Editing an antibody Fv against ARHGAP6

The target was human Rho GTPase-activating protein 6 (ARHGAP6).

Target sequence: LSLNPIYRQVPRLVDSCCQHLEKHGLQTVGIFRVGSSKKRVRQLREEFDRGIDVSLEEEHSVHDVAALLKEFLRDMPDPLLTRELYTAFINTLLLEPEEQLGTLQLLIYLLPPCNCDTLHRLLQFLSIVARHADDNISKDGQEVTGNKMTSLNLATIFGPNLLHKQKSSDKEFSVQSSARAEESTAIIAVVQKMIENYEALF

Starting Fv, with VH and VL each numbered sequentially: VH: EVQLVQSGAEVKKPGESLKISCKGSGYSFTNYWIGWVRQMPGKGLEWMGIIYPGDSYTRYSPSFQGQVTISADKSISTAYLQWSSLKASDTAMYYCARTPYDEYGSYWFDYWGQGTLVTVSS VL: QSVLTQPPSVSGAPGQRVTISCTGSSSNIGAGYDVHWYQQLPGTAPKLLIYGNSNRPSGVPDRFSGSKSGTSASLAITGLQSEDEADYYCQSYDDSLSAYVFGGGTKLTVL

Co-folded model of the target and the binder:
């Protein structure tokens, strides 16, 4: 009568960071943009890399966990959205607005299964963070401070970590400053649309 | 080639408003943070706050929260520092400075404006 | 009252080595945050001298060096020259304040 649950291929580090931040970080002003300790983040990363059963607890700073998540995504050998699909993702912005969402759905389908599952987990988390951005009044009349991290702010941070080209030489990078700015704008817009439309994409 | 050019010196009276500017050129304005730093006469440097012009995210030092407004107009590559009501104690040199993005929140100010002297006296 | 403590002044003769300390706490340098250094020549804007504890930007002579240990950082200047006479500031981040902080500054006098 019961169906076997479908397991997901999400790295333990990503799922653990998202869970910790969903529990402890949703009301943290400036989450992902406040300073973290390089020393503590490196220690946590080493524990995950060794396969130790790391349990992220209340004593772990939300800012350190946020930095760990960003670092993991940036340091992936191939970006989460893949170098192969880079141009396809960016070019969705050239389509008519009503076609963009459907095209993003197709591109997500083309991702390797573990990339798709990880993106699903990440966008679910980022959409929750964005929904807590604004100040609010509880039913008891108490003010609840928002985290001030809009979908645009999150896309600005995560976009370049999720979708980028291989490194160029230092001289080529310097000469291409304006071109990189335009690429960053497009990447940010794509990821912003994904965050804002998370439920429709999966 | 990177330049940050600030607006000229100001002489004001207590209670007046003021908005000073910092125009960036020679780089992608929206991909670098702009910070504001105060230096009171004969004193050291004080971090006031920072803005990312790409998405207008701002952050203030606790000492300056609610005392000033930091903003940017990316269409003209300009950041602003603004007071609604100046005090004599606001007399100082004000610098803008650029910093790269860093995931660990480690900001080093690689290029600085020339400074804007603000004098507030009766 | 600066969170990062620097000596108010140091001095040295031309050709000598001087060091400028930057002393923090477990909530800033001791928590692993980087230290950056700025030189402010008289009547001018500050200039980046050292970033990320020990890196020199292009155009800064190798006689300037930085280091960090424990809760403190140090700027060393070897082969002291008269044009090194300036104010020097360290900078880091503090967890307790949730803020970027400068040291109080050190006036270097070349004798």
């Amino acid at each position: 009568l019961s169906l076997n649950p479908i397991y997901r291929q999400v790295p333990r580090l990503v799922d653990s960071c998202c869970q910790h931040l969903e529990k402890h970080g949703l009301q943290t002003v400036g989450i992902f943009r406040v300073g973290s300790s390089k020393k503590r983040v490196r220690q946590l990363r080493e524990e995950f890399d060794r396969g130790i059963d790391v349990s992220l607890e209340e004593e772990h700073s939300v800012h350190d966990v946020a930095a760990l998540l960003k670092e993991f995504l940036r340091d992936m050998p191939d970006p989460l959205l893949t170098r192969e699909l880079y141009t396809a993702f960016i070019n969705t912005l050239l389509l008519e607005p009503e076609e963009q969402l459907g095209t993003l759905q197709l591109l997500i389908y083309l991702l390797p299964p573990c990339n798709c599952d990880t993106l699903h987990r990440l966008l679910q988390f980022l959409s929750i963070v964005a929904r807590h951005a604004d100040d609010n009044i509880s039913k008891d009349g108490q003010e609840v401070t928002g985290n001030k991290m809009t979908s645009l702010n999150l896309a600005t941070i995560f976009g370049p970590n999720l979708l980028h080209k291989q490194k160029s030489s230092d001289k080529e990078f310097s000469v291409q400053s304006s071109a990189r700015a335009e690429e960053s704008t497009a990447i940010i817009a794509v990821v912003q649309k994904m965050i804002e439309n998370y439920e429709a994409l999966f | 080639e990177v330049q940050l050019v600030q607006s000229g010196a100001e002489v004001k009276k207590p209670g007046e408003s003021l908005k000073i500017s910092c125009k960036g050129s020679g780089y992608s304005f929206t991909n670098y943070w702009i910070g504001w730093v105060r230096q009171m006469p004969g004193k050291g440097l004080e971090w006031m706050g920072i803005i990312y012009p790409g998405d207008s995210y701002t952050r203030y030092s606790p000492s300056f929260q609610g005392q000033v407004t930091i903003s940017a107009d990316k269409s003209i590559s300009t950041a602003y520092l603004q007071w609604s009501s100046l005090k004599a104690s606001d007399t100082a040199m004000y610098y803008c400075a650029r910093t790269p993005y860093d995931e660990y929140g480690s900001y080093w100010f690689d290029y600085w404006g020339q400074g804007t002297l603000v004098t507030v006296s009766s | 009252q600066s969170v990062l403590t620097q000596p108010p002044s140091v001095s040295g003769a031309p050709g000598q080595r001087v060091t400028i300390s930057c002393t923090g706490s477990s909530s800033n340098i001791g928590a692993g945050y980087d230290v950056h250094w700025y030189q402010q020549l008289p009547g001018t804007a500050p200039k980046l001298l050292i970033y990320g504890n020990s890196n020199r930007p292009s155009g800064v002579p190798d006689r300037f060096s930085g280091s960090k240990s424990g809760t403190s950082a140090s700027l060393a200047i070897t082969g002291l020259q008269s044009e090194d006479e300036a104010d020097y500031y360290c900078q880091s981040y503090d967890d307790s304040l949730s803020a970027y902080v400068f040291g109080g500054g050190t006036k270097l006098t070349v004798l």

All structures and binding outcomes here came from computation, and none was measured.

The first design, VH G105S in CDR-H3, ranked about level with the starting Fv, which remained the baseline. The glycine had grazed target G35, and the serine grazed S36 instead. Although VH E103 gained packing against target K70, the edited residue merely traded one faint contact for another.

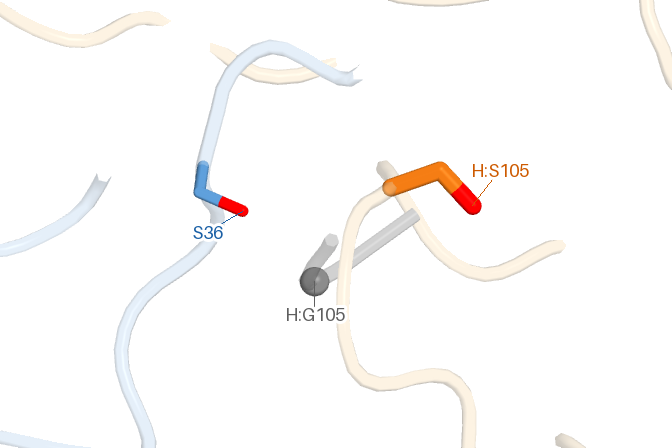
VH G105S near target S36, with the old binder laid onto the new pose, the old side chain gray, the new one orange and target residues blue. Each close-up shows one of several predicted models, with close polar atoms joined by dashes; only those that persist from model to model count as bonds in the text.

With VH P100S + VH G105S + VL G52D, the predicted effect was again neutral. This time VH S105 lay against target V34, while VH Y104 lost contact with target A67. The other edited positions, in CDR-H3 and CDR-L2, made no lasting contact before or after.

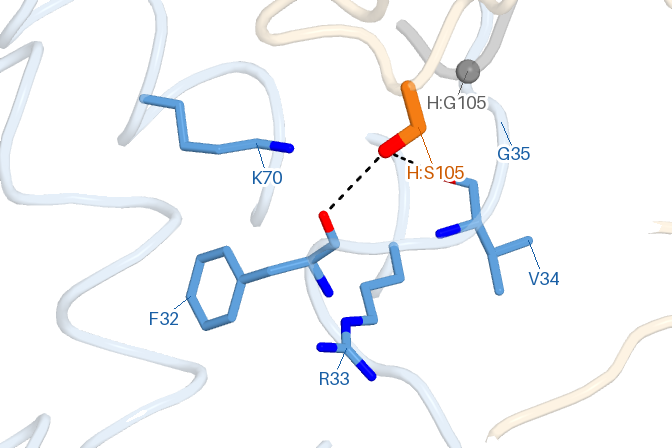
VH G105S with target F32, R33, V34, G35 and K70.

VH Y104W + VH G105S + VL D95S was predicted to be tolerated, without gain. In CDR-H3, the tryptophan kept the tyrosine's backbone hydrogen bond with target S36 and its packing against K38 and V41. It lost target A67 and touched E71 without the old hydrogen bond. VH S105 met target V34, and VL position 95, in CDR-L3, stayed clear. Another aromatic ring could apparently do much of the tyrosine's job.

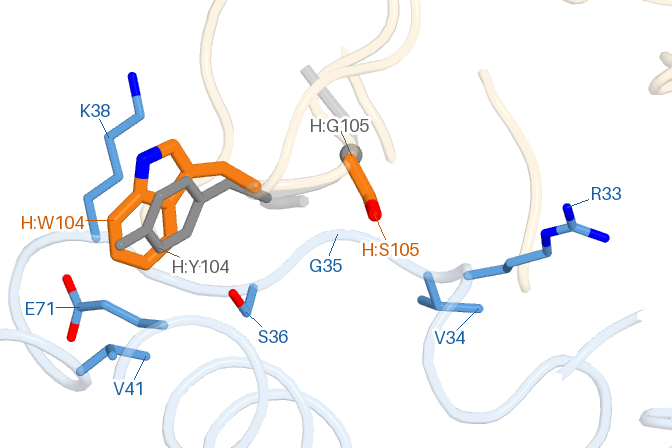
VH Y104W + VH G105S with target V34, S36, K38, V41 and E71.

Next came VH G105S + VH S106D + VL D95S, a better predicted binder that became the baseline. VH S106, in CDR-H3, had lacked a steady partner, whereas the aspartate formed a salt bridge with the positively charged target K38. VH S105 rested against target R33 and V34. Since the other two edits had appeared in neutral designs, position 106 was a plausible contributor, though it was not changed alone here.

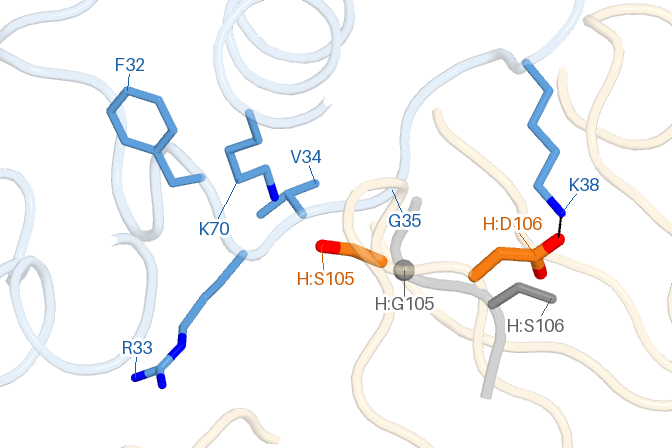
VH G105S + VH S106D with target R33, V34, K38 and K70.

VH D102E + VH D106S ranked slightly worse. The serine gave up the salt bridge to target K38, and VH position 102, in the same loop, exchanged faint contacts with target K38 and K70 for one with Q176. The pose moved, and VH Y104 lost a backbone hydrogen bond to target S36. Either edit could have carried the small cost.

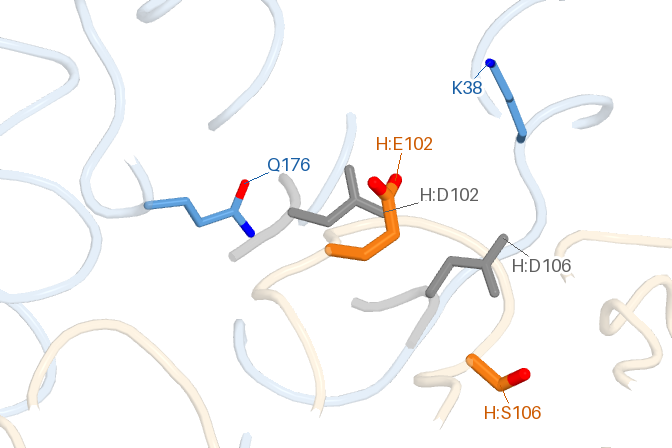
VH D102E + VH D106S with target K38 and Q176.

VH D102S + VH S105E + VH D106S was computed to be strongly unfavorable. Neither serine held the target, and the glutamate only skimmed target V34, G35 and S36, where VH S105 had sat against R33 and V34. VH Y104 also lost its backbone bonds to target S36 and its contact with V41. The combination seemed to loosen CDR-H3 as a whole, so no single edit could be blamed.

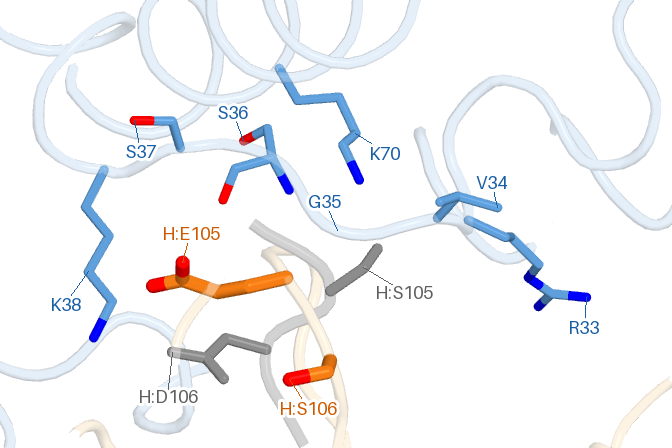
VH S105E + VH D106S with target R33 through K38 and K70.

The single edit VH D106T ranked slightly better and was carried forward. The threonine surrendered the salt bridge with target K38 and only brushed S36. That charge pair was evidently dispensable, but the contacts did not explain the small gain.

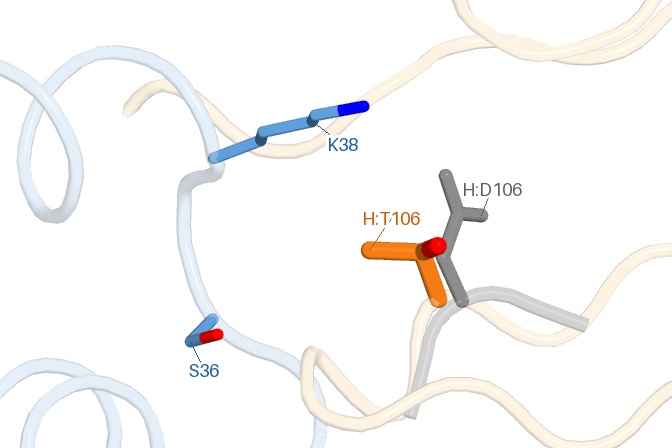
VH D106T with target S36 and K38.

VH Y104V + VL Y93L gave a poorer predicted binder. The valine kept one backbone bond to target S36 and touched A67, but lost the tyrosine's packing with K38, V41 and E71 and its hydrogen bond to E71. In CDR-L3, the leucine retained target V34 and added G35. The pose changed, and the salt bridge from VH E103 to target R74 broke. Valine was probably too short to replace an aromatic ring, although the VL edit may have contributed.

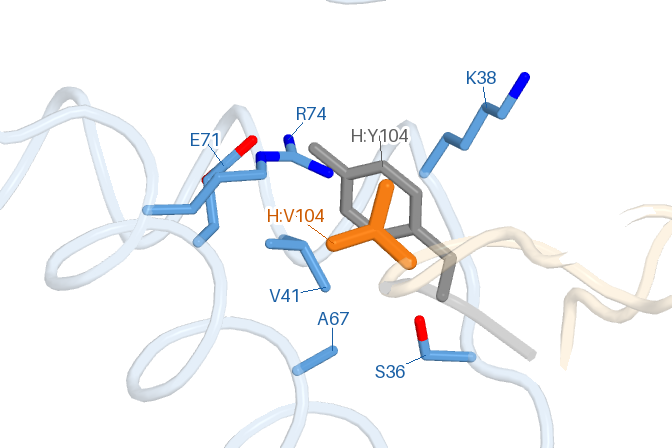
VH Y104V with target S36, K38, V41, A67, E71 and R74.

For VH T106S + VH W108A + VH Y111I, all in CDR-H3, the predicted effect was negative. Only a glancing contact between VH T106 and target S36 disappeared, and neither aromatic residue had steadily touched the target. The contacts thus explained little, though the large rings may have supported the loop or the pairing of VH with VL.

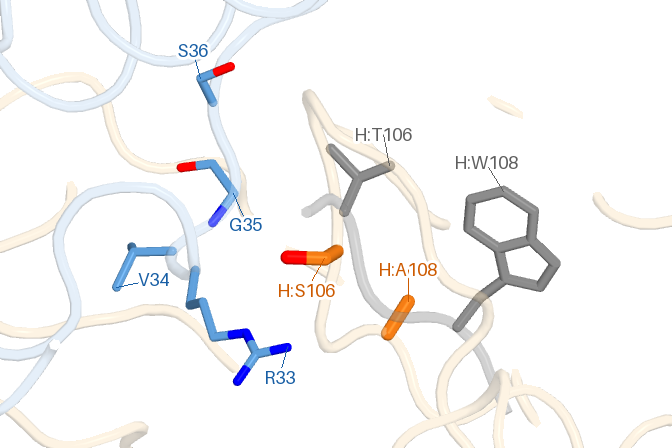
VH T106S + VH W108A with target R33 through S36.

VH Y32Q + VH Y101W ranked worse. The tyrosines, in CDR-H1 and CDR-H3, had only grazed the target, the first at S174 and the second at I157 and N161. Both replacements engaged target Q176, the glutamine by a hydrogen bond to its backbone and the tryptophan by packing. Meanwhile VH Y104 lost its packing against target E71. New contacts around target Q176 apparently did not repay whatever the edits disturbed.

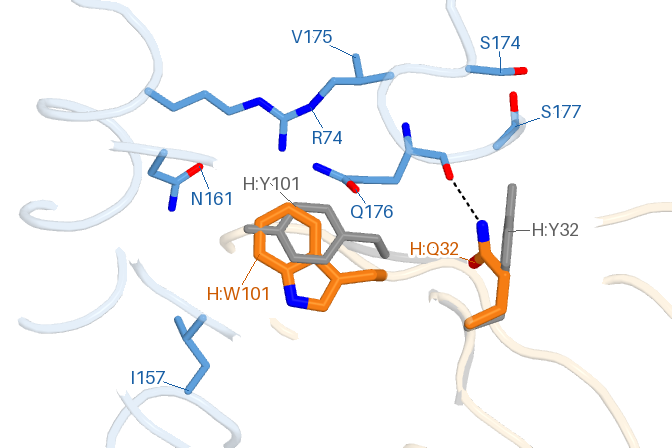
VH Y32Q + VH Y101W with target I157, N161, S174 and Q176.

VH Y57W + VH T106S was predicted to be advantageous and became the baseline. In CDR-H2, the tryptophan kept the tyrosine's contacts with target R33, M149 and N153, reached G30, and hydrogen-bonded to the backbone of K148. Its broad ring and NH donor may have suited that patch in this setting. The serine dropped a faint contact with target S36, and VH R59 gained one with target V34. The shares of the two edits were not separated.

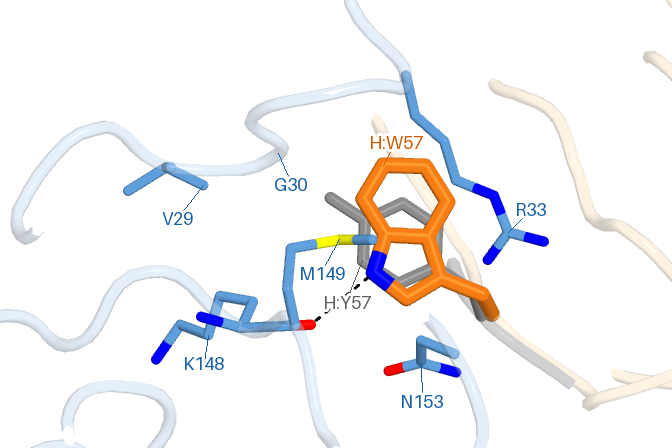
VH Y57W with target G30, R33, K148, M149 and N153.

VH N31T + VH E103L + VH S106H was computed to be favorable, and all three edits were kept. In a shifted pose, the CDR-H3 leucine lost the glutamate's salt bridge to target R74 but kept the backbone bond to K70 and nestled among A67, K70, E71 and R74. Long charged side chains have hydrocarbon stems, which may explain how this helical surface accommodated leucine. The histidine, unlike the serine, bonded to the backbone of target S36 and leaned on K38. In CDR-H1, the threonine firmed up light contacts with target R180 and A181.

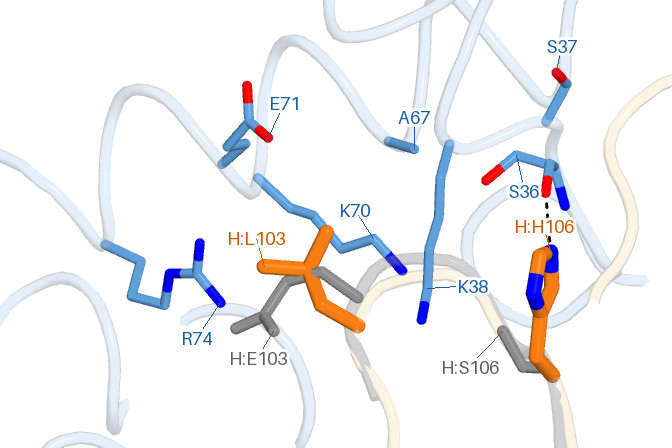
VH E103L + VH S106H with target S36, K38, A67, K70, E71 and R74.

VH W57Y + VH P100S + VH S105E had a slightly positive predicted effect and became the baseline. The restored tyrosine lost target G30 and the bond to K148, though it still lay against K148, and VH position 100 remained out of contact. The glutamate gave up the serine's bond to the backbone of target R33, but stretched along F32, R33 and V34 and formed a salt bridge with K70. VH D102 also paired with target K38. VH S105E had earlier been part of a far poorer design, so its value probably depended on the surrounding loop.

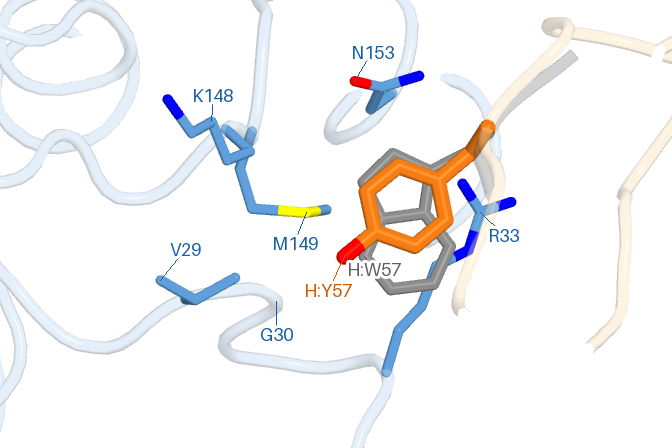
VH W57Y with target G30, R33, K148, M149 and N153.

VH Y107D + VL Y33T was predicted to be severely damaging. VL Y33, in CDR-L1, had covered target G35 and S36, and VH Y107, in CDR-H3, had brushed target R33. Neither replacement held a contact. The pose moved, VH R59 lost its bond to the backbone of target R33, and VH E105 left target F32. Glycine and serine leave backbone exposed for a flat ring to lie on, so losing VL Y33 plausibly mattered, though the VH edit could also have unsettled its loop.

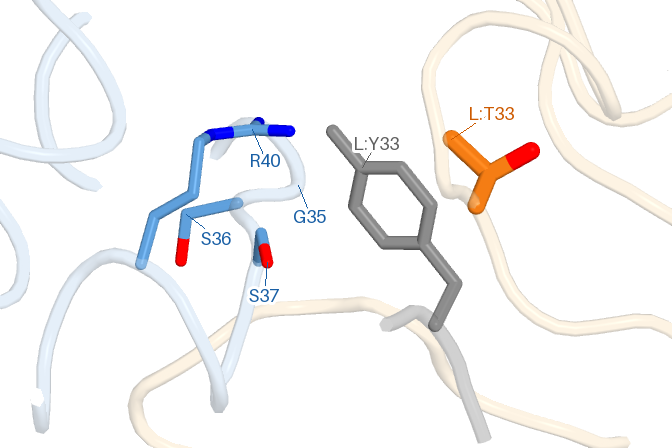
VL Y33T with target G35, S36, S37 and R40.

VL S95D + VL S98Y left the ranking essentially unchanged, and the baseline stood. Neither CDR-L3 serine had engaged the target, whereas the aspartate formed a salt bridge with target R40 and the tyrosine met V34. VH L103 gained target A67 but lost F173. The contacts did not reveal why the additions brought no benefit.

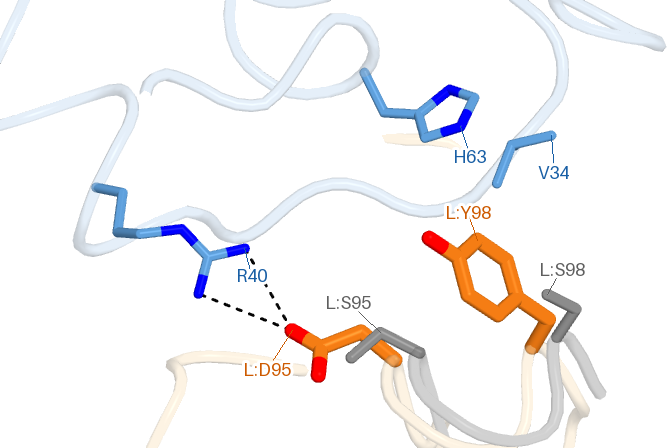
VL S95D + VL S98Y with target V34, R40 and H63.

VH Y32H + VL S95D + VL S98W was computed to be neutral. The histidine lost the tyrosine's hydrogen bond and packing with target Q176 and only skimmed S178. The tryptophan reached target V29, while the aspartate found no partner. New contacts from VH S28 and VH T31 to target S178 may have helped offset the loss.

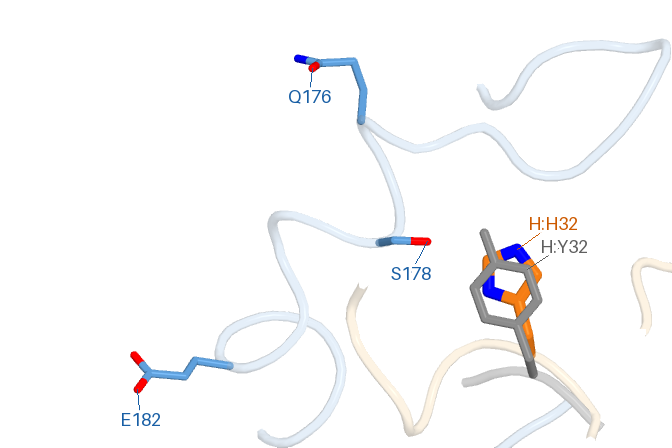
VH Y32H with target Q176, S178 and E182.

VH Y32H + VL S95D + VL S98Y also ranked level with the baseline and was not kept. Here the histidine had no steady contact, the aspartate paired with target R40, and VL Y98 touched target V34 and bonded to the backbone of V29. Because the same VL edits had been neutral without VH Y32H, the bond to target Q176 appeared to matter little.

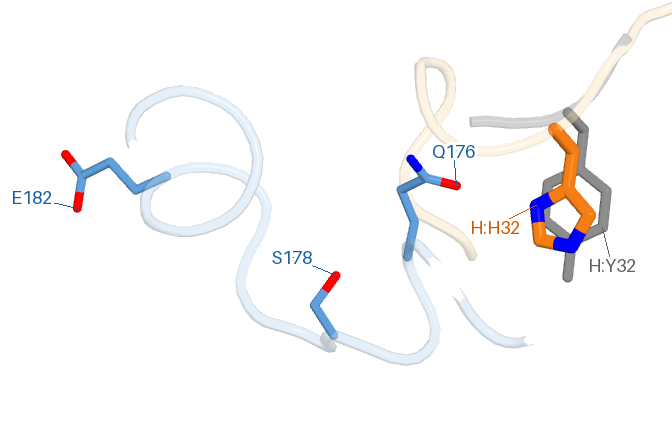
VH Y32H shown beside target Q176, S178 and E182.

The best design overall was therefore the baseline reached with VH W57Y + VH P100S + VH S105E. It was a far better predicted binder than the starting Fv, with a confidently modelled interface, and its net edits were VH N31T + VH P100S + VH E103L + VH G105E + VH S106H + VL D95S.

Final sequence: VH: EVQLVQSGAEVKKPGESLKISCKGSGYSFTTYWIGWVRQMPGKGLEWMGIIYPGDSYTRYSPSFQGQVTISADKSISTAYLQWSSLKASDTAMYYCARTSYDLYEHYWFDYWGQGTLVTVSS VL: QSVLTQPPSVSGAPGQRVTISCTGSSSNIGAGYDVHWYQQLPGTAPKLLIYGNSNRPSGVPDRFSGSKSGTSASLAITGLQSEDEADYYCQSYDSSLSAYVFGGGTKLTVL

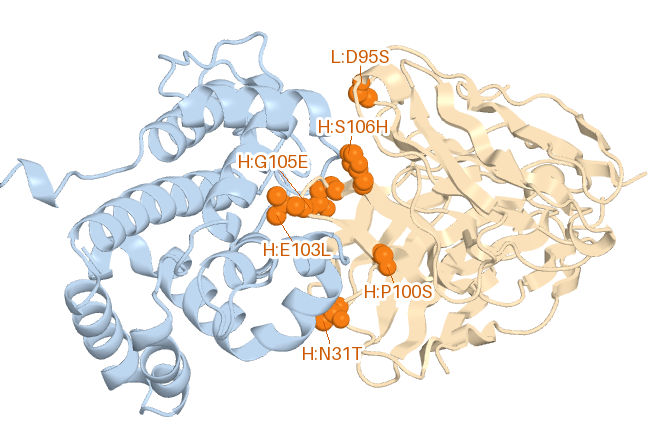
The whole final complex, with the target pale blue, the binder pale orange and side chains that differ from the start as orange spheres.

Taken together, the predictions favored a binder whose CDR-H3 gripped both the target stretch from F32 to K38 and the helical face bearing K70, E71 and R74. That meant an aromatic residue at VH 104, with its backbone bonded to target S36. Around it, the best combination placed leucine at VH 103 against the helix, glutamate at VH 105 toward target K70, histidine at VH 106 by target S36, and aspartates at VH 102 and VL 34 by target K38, though none of these was tested alone. In CDR-H2, VH D55 paired with target R33, and either tyrosine or tryptophan served at VH 57, while VL Y33 covered target G35 and S36.

The predictions disfavored designs that replaced aromatic residues with smaller ones at VH 104, VH 107, VH 108, VH 111 or VL 33, that combined VH Y32Q with VH Y101W, or that introduced VH E105 alongside serines at VH 102 and VH 106. Each of those warnings came from combined edits. Extra contacts from VL 95 and VL 98 brought no predicted gain, and an added salt bridge was no guarantee of a better rank.